Changing a minibinder against a Caproicibacter DUF2442 protein

The target is a DUF2442 domain-containing protein from Caproicibacter, possibly just one domain of it.

Target sequence: MSRIIGVIPHDDYTLTIALSNGDKIILDMRKKVDTIFFQSLKSPEKFRNVHFEDKRIFWDGGTPNLPLGFTLDNILFDMRDE

Starting minibinder: MSVEEIYREVELAKKRGASVEMKEEPDKDKNGRPVLAPFFHIRARPGAPEFVGNMESAARFLKRLRQ

Structure prediction before any mutation:
Amino acid sequence: MSRIIGVIPHDDYTLTIALSNGDKIILDMRKKVDTIFFQSLKSPEKFRNVHFEDKRIFWDGGTPNLPLGFTLDNILFDMRDE
Amino acid sequence: MSVEEIYREVELAKKRGASVEMKEEPDKDKNGRPVLAPFFHIRARPGAPEFVGNMESAARFLKRLRQ
Repeated sequence: MSRIIGVIPHDDYTLTIALSNGDKIILDMRKKVDTIFFQSLKSPEKFRNVHFEDKRIFWDGGTPNLPLGFTLDNILFDMRDE
Repeated sequence: MSVEEIYREVELAKKRGASVEMKEEPDKDKNGRPVLAPFFHIRARPGAPEFVGNMESAARFLKRLRQ
């Protein structure tokens, strides 16, 4: 399974996620930053400070048991939902 | 994988409501030199995350969408 090798935050609250096999995912966070869990990311400064590790994308402000972010599996599941 | 196969997968996906666009984008050949290569931008439905990949990756992704 591919791993994340880059994440680019954009001013319109989208992310470009680069994968090790050359594929990319473009994730729209505009609705998610309106939820209680992600609302701190409405701050552009906080949104731009995104991190990644292996198959995870996350921001500061979460806890070890409840990270503020997503896994690649979460994103892939959402891509297939019809 | 044939060109006919990718065309068929694209048409099936569009009939199910997906958007698919092919764009030539910067890439590198086996010697590291810059080239333009075809990449497919696929969204299964409005609001879904967008997948971007080459012809082989796109065919695999589209086949997974219909399973």

All structures and outcomes here come from a prediction model, not from measurement, and real binding may differ.

The first round introduces Arg45→Ser into a binder loop, and predicted affinity is compromised. The arginine forms a salt bridge with the target's Asp78, hydrogen-bonds to that residue's backbone and rests against Asp81. Serine only grazes target Glu82, and seems too short to engage this acidic end of the target. We keep the arginine.

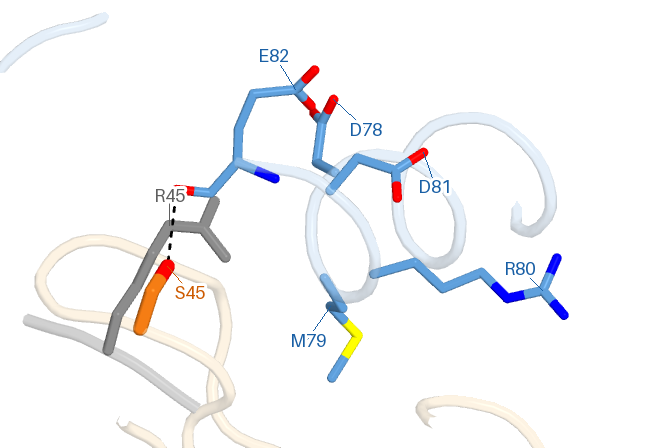
Arg45→Ser beside target Asp78 to Glu82, with the old side chain gray, the new one orange and target residues blue. Here and below, any dashes link polar atoms that lie close in one sampled model; some don't hold up in repeat predictions, and the text doesn't count them.

Swapping in Phe51→Thr is expected to leave a far weaker binder. Phe51, on the binder's third strand, lies against target Asp23 and Met79. With threonine the model cannot place the binder reliably, so there are no new contacts to read. I suspect a small polar group cannot fill the ring's space. The starting sequence remains the working design.

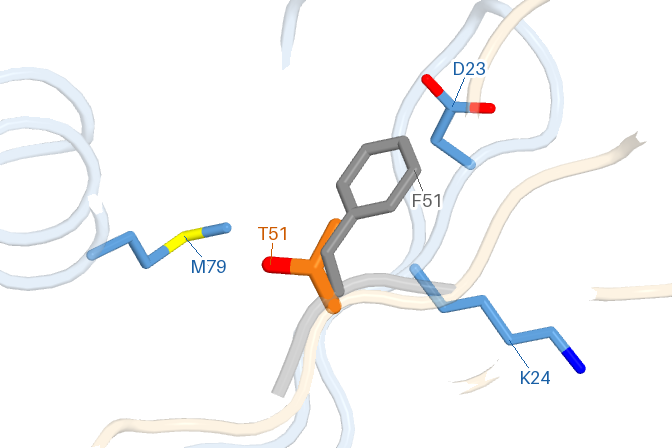
Phe51→Thr, overlaid on the earlier pose, with target Asp23, Lys24 and Met79.

The Glu50→Ile variant is predicted to bind more strongly. Both residues pair with the target's strand through a backbone hydrogen bond to Ile26, and both lean on that residue. Since the contacts are alike, the likely difference is their quality: isoleucine offers Ile26 a hydrocarbon neighbour in place of a charged one, and it is comfortable in a strand. Ile50 enters the working design.

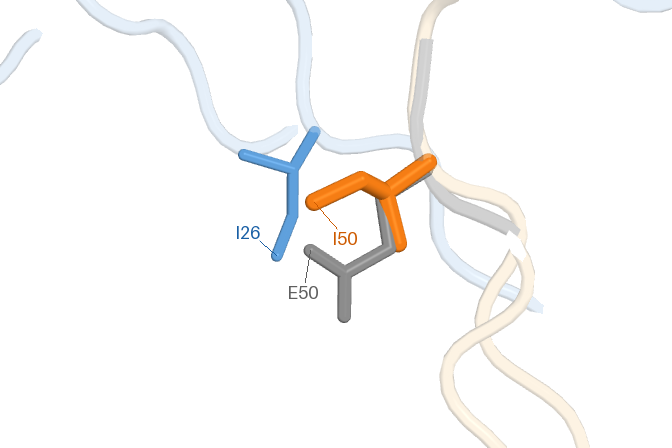
Glu50→Ile next to target Ile26.

My read of the prediction for Leu65→Lys, in the binder's second helix, is a loss in affinity. Leucine sits against target Arg80. Lysine keeps that contact, reaches Asp81 and hydrogen-bonds to the backbone of Met79, so the contacts alone don't explain the loss. Perhaps a positive charge is a poor neighbour for Arg80. Leucine stays.

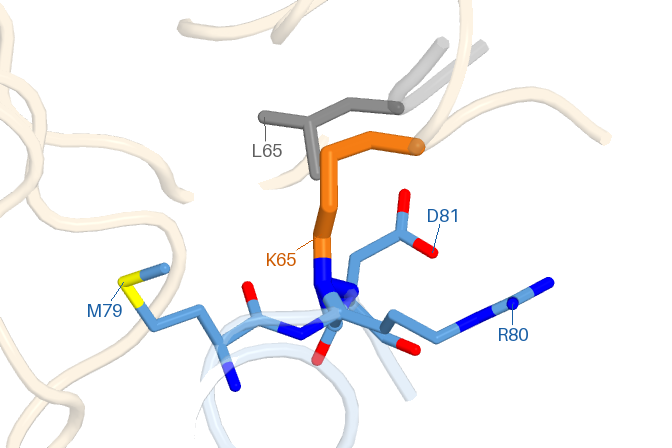
Leu65→Lys with target Met79, Arg80 and Asp81.

Per the model, Pro49→Lys severely impairs recognition of the target. This loop proline nestles between the target's strand and helix, touching Leu27, Ile75, Asp78 and Met79. With lysine, no dependable complex emerges. A long, charged chain is presumably ill suited to that mostly hydrophobic niche, and the loop also gives up proline's rigidity. We keep Pro49.

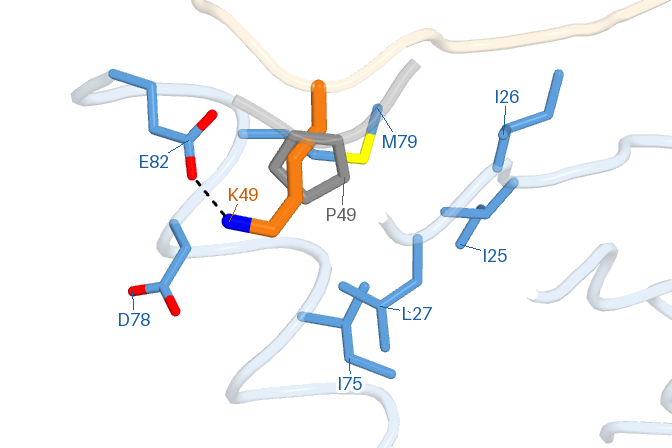
Pro49→Lys among target residues including Leu27, Ile75, Asp78 and Met79.

For Phe51→Lys, computed binding shows a large loss relative to the working design. The ring now rests mainly on target Asp23, which one might imagine pairing with a lysine, but the variant has no trustworthy docking position. An opposite charge apparently cannot substitute for the broad, nonpolar ring, and the change is dropped.

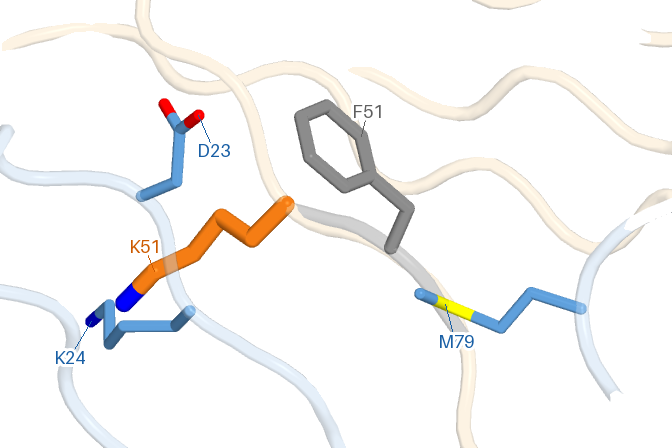
Phe51→Lys, superposed on the earlier pose, near target Asp23, Lys24 and Met79.

Introduced into the binder, Arg45→His roughly conserves predicted affinity. Histidine gives up the salt bridge with target Asp78 but retains the hydrogen bond to its backbone and touches Glu82, while binder Ile50 loses its packing on Ile26. Set beside serine, this suggests that reaching the target's backbone matters more than the charge pair. With nothing gained, Arg45 stays.

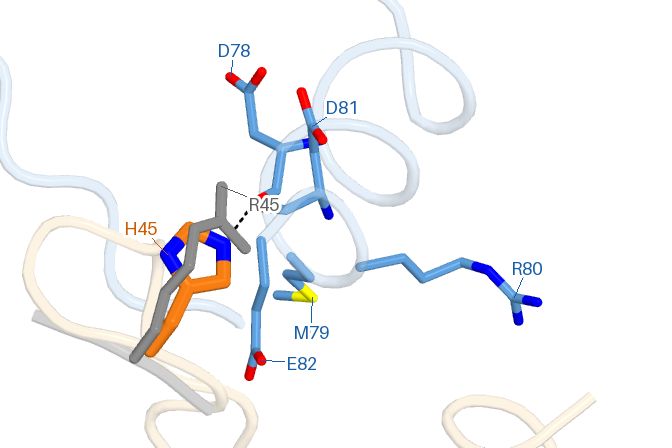
Arg45→His alongside target Asp78 to Glu82.

Swapping in Ile50→Met should, by prediction, leave a weaker binder. Methionine preserves both the backbone hydrogen bond and the packing with target Ile26, so no missing contact accounts for this. Its flexible, unbranched chain may simply fit less snugly. The working design keeps isoleucine.

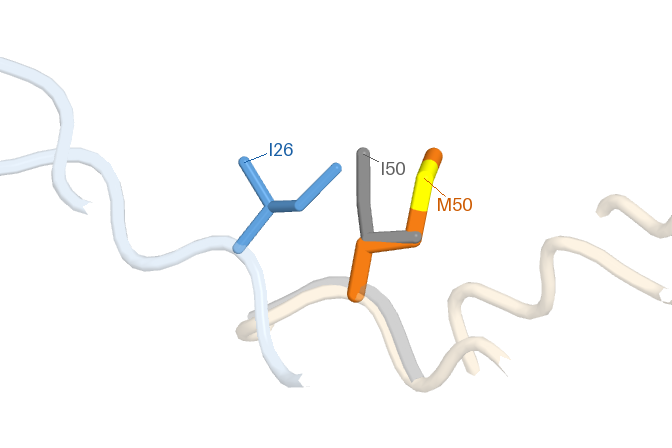
Ile50→Met next to target Ile26.

The Phe51→Asn variant is predicted to bind far less strongly. Where phenylalanine covers target Asp23, asparagine could in principle donate a hydrogen bond, yet the model finds no convincing arrangement of the two proteins. Again I would blame the loss of nonpolar bulk, and Phe51 remains.

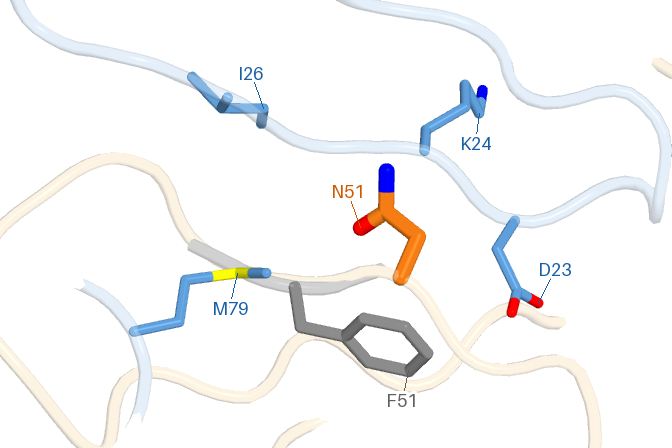
Phe51→Asn, laid over the earlier pose, with target Asp23, Lys24, Ile26 and Met79.

For Phe51→Asp, I read the prediction as a large loss in affinity. The ring's contact with target Asp23 gives way to an uncertain binding mode. Like charges could repel here, but neutral and positive replacements also fare very poorly, so the missing ring is the simpler explanation. This change is set aside too.

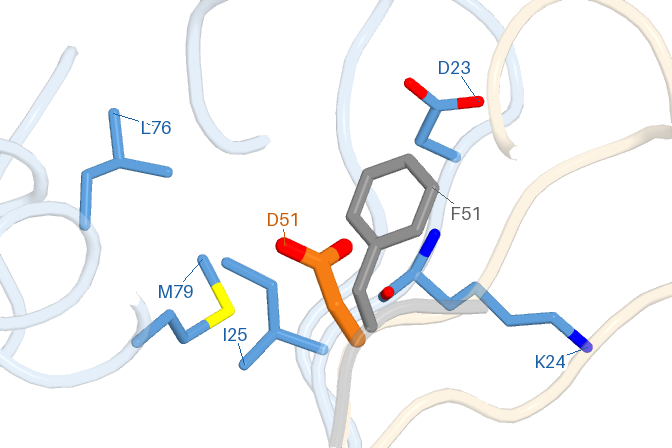
Phe51→Asp, placed on the earlier pose, with target residues including Asp23, Lys24 and Met79.

Per the model, Leu65→Phe impairs recognition of the target. Leucine's contact with target Arg80 is replaced by glancing touches on Met79 and Asp81, and binder Arg45 loses its salt bridge with Asp78. Taken with lysine, this suggests that the site prefers a compact aliphatic side chain, and hydrophobicity alone is insufficient. We retain Leu65.

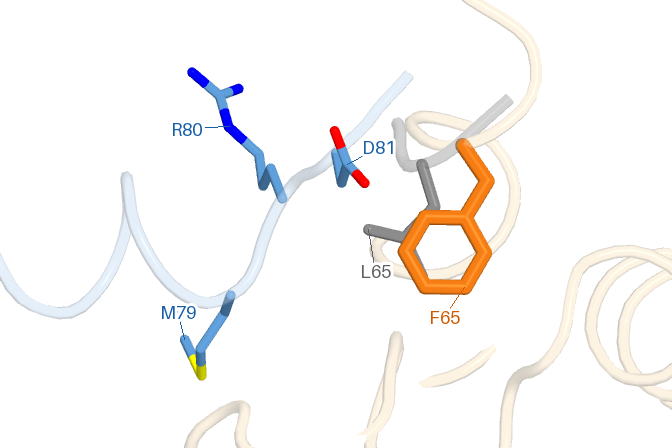
Leu65→Phe with target Met79, Arg80 and Asp81.

With Ala44→Val and Met55→Ser together, computed binding shows a gain over the working design. In the binder's loop, alanine only brushes target Met79, whereas valine packs against it. Position 55, in the second helix, has no lasting target contact with either residue. Elsewhere, binder Arg16 gains a salt bridge with target Asp81 while Arg45 loses its own with Asp78. Better coverage of Met79 is a plausible cause, but neither change is tested alone. Both are carried forward.

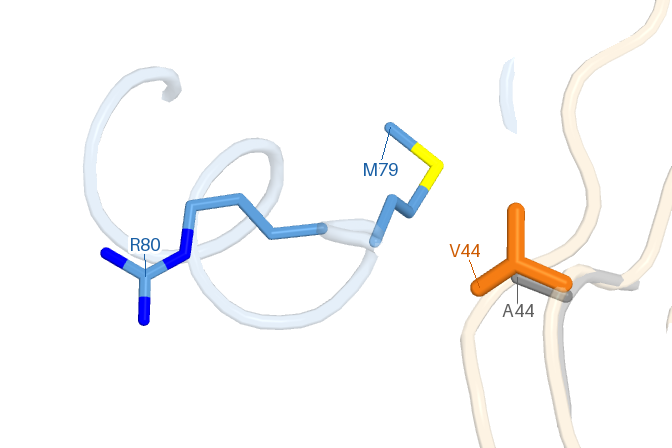
Ala44→Val beside target Met79 and Arg80.

Introduced into the second helix, Arg64→Trp improves predicted affinity. The arginine has no steady partner on the target. Tryptophan lies against Leu76, Phe77 and Arg80 of the target's helix, and its backbone hydrogen-bonds to Arg80. The neighbourhood adjusts: binder Arg45 regains the Asp78 salt bridge and trades a hydrogen bond to the Arg80 backbone for one to that of Met79, while the Arg16 bridge and Pro49's contact with Asp78 disappear. The broad indole probably helps by covering hydrophobic surface previously left unused. Trp64 joins the working design.

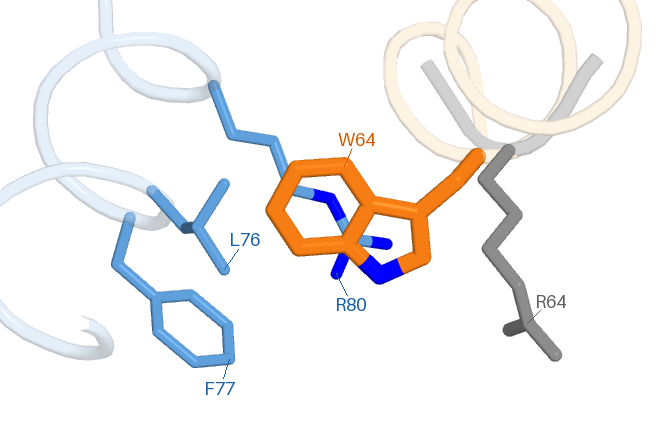
Arg64→Trp with target Leu76, Phe77 and Arg80.

Swapping in Arg45→Phe and Trp64→Tyr together is expected to leave a weaker binder. Arg45 has been hydrogen-bonding to the backbones of target Asp78, Met79 and Asp81, in addition to its salt bridge; phenylalanine merely rests on Met79 and Asp81. Tyrosine keeps Leu76 but lets go of Phe77 and Arg80. Binder Leu65 picks up a contact with Met79. Either the lost polar bonds or the smaller ring could be responsible, and neither change is kept.

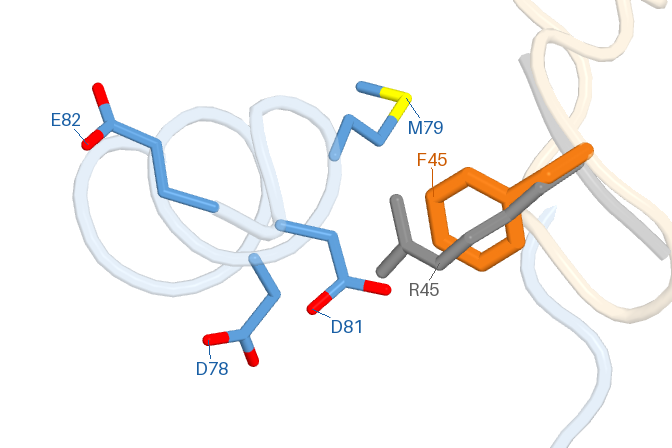
Arg45→Phe with target Asp78, Met79, Asp81 and Glu82.

The variant combining Glu25→Ser and Phe61→Tyr is modelled as binding far less strongly. Position 25, on the binder's first strand, makes no stable target contact before or after. In the second helix, Tyr61 keeps phenylalanine's packing on target Met79 and adds a hydrogen bond to its backbone. Binder Arg45 shifts its bond from the Met79 backbone to that of Arg80, Trp64 loses Phe77, Arg16 bridges to Asp81 again and Pro49 returns to Asp78. These exchanges hardly explain so large a drop. The hydroxyl might compete with Arg45, or Ser25 might unsettle the fold, and we cannot separate the two. Both are discarded.

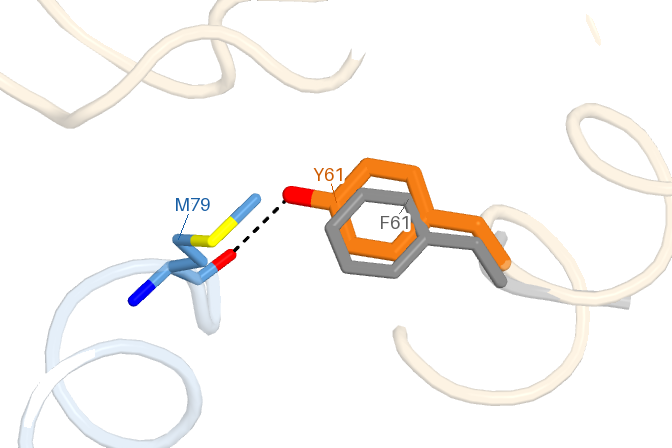
Phe61→Tyr against target Met79.

My read of the prediction for Ile50→Leu is no real difference. Leucine maintains the backbone hydrogen bond and the packing with target Ile26. Alongside glutamate and methionine, this points to a preference for a branched hydrocarbon, wherever the branch falls. The working design stays with Ile50.

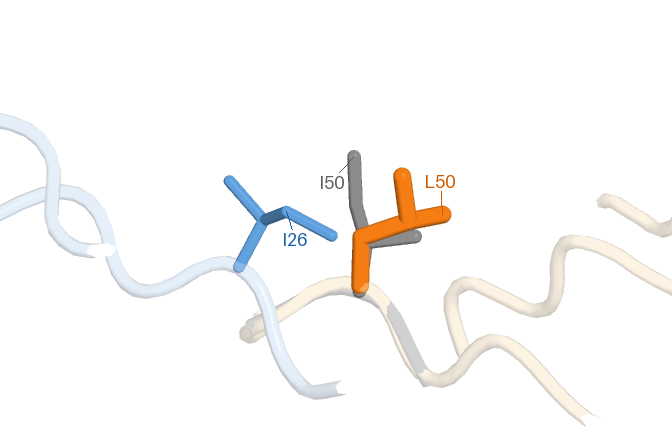
Ile50→Leu next to target Ile26.

Per the model, Val52→Glu impairs recognition of the target. Valine, on the third strand, pairs backbone to backbone with target Lys24 and also packs against it. Glutamate keeps the hydrogen bond but loses the packing, and no salt bridge appears. The useful part of Lys24 here seems to be its hydrocarbon stem, so valine stays.

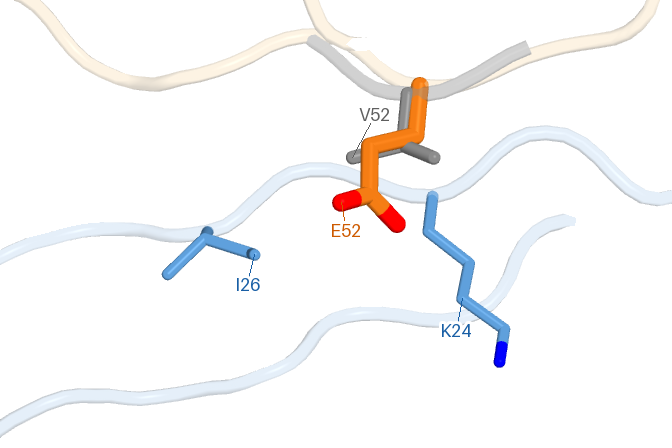
Val52→Glu with target Lys24 and Ile26.

The best design overall carries Ala44→Val, Glu50→Ile, Met55→Ser and Arg64→Trp. It is predicted to bind far better than the starting sequence, with a confidently modelled interface.

Final minibinder: MSVEEIYREVELAKKRGASVEMKEEPDKDKNGRPVLAPFFHIRVRPGAPIFVGNSESAARFLKWLRQ

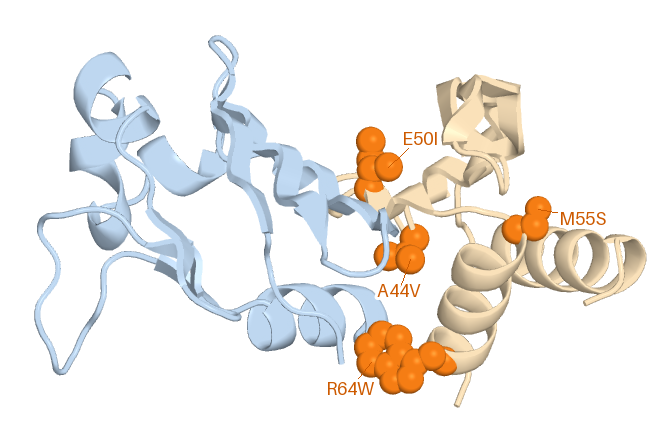
The final complex, with the target pale blue, the binder pale orange and side chains that differ from the start as orange spheres.

The predictions favor a binder that pairs with the target's strand at Lys24 and Ile26 while covering the helix from Ile75 to Arg80. Along the binder's strand, they favor isoleucine or leucine at 50, valine at 52 and phenylalanine at 51, where every polar or charged replacement tried leaves the complex uncertain. Pro49 suits the niche by target Leu27, Ile75 and Met79. Binder Val44 and Phe61 also cover Met79, though neither is tested alone, and Ser57 hydrogen-bonds to target Asp23 but is never varied.

Against the target's helix, the model favors tryptophan at 64 to span Leu76, Phe77 and Arg80, with leucine at 65. Position 45 appears to need a hydrogen-bond donor that reaches the backbone of Asp78: arginine, or histidine in the one setting tried. The predictions argue against serine at 45, methionine or glutamate at 50, phenylalanine at 65, and charges at 49, 51, 52 or 65, even where a nearby target residue seems to offer a salt bridge.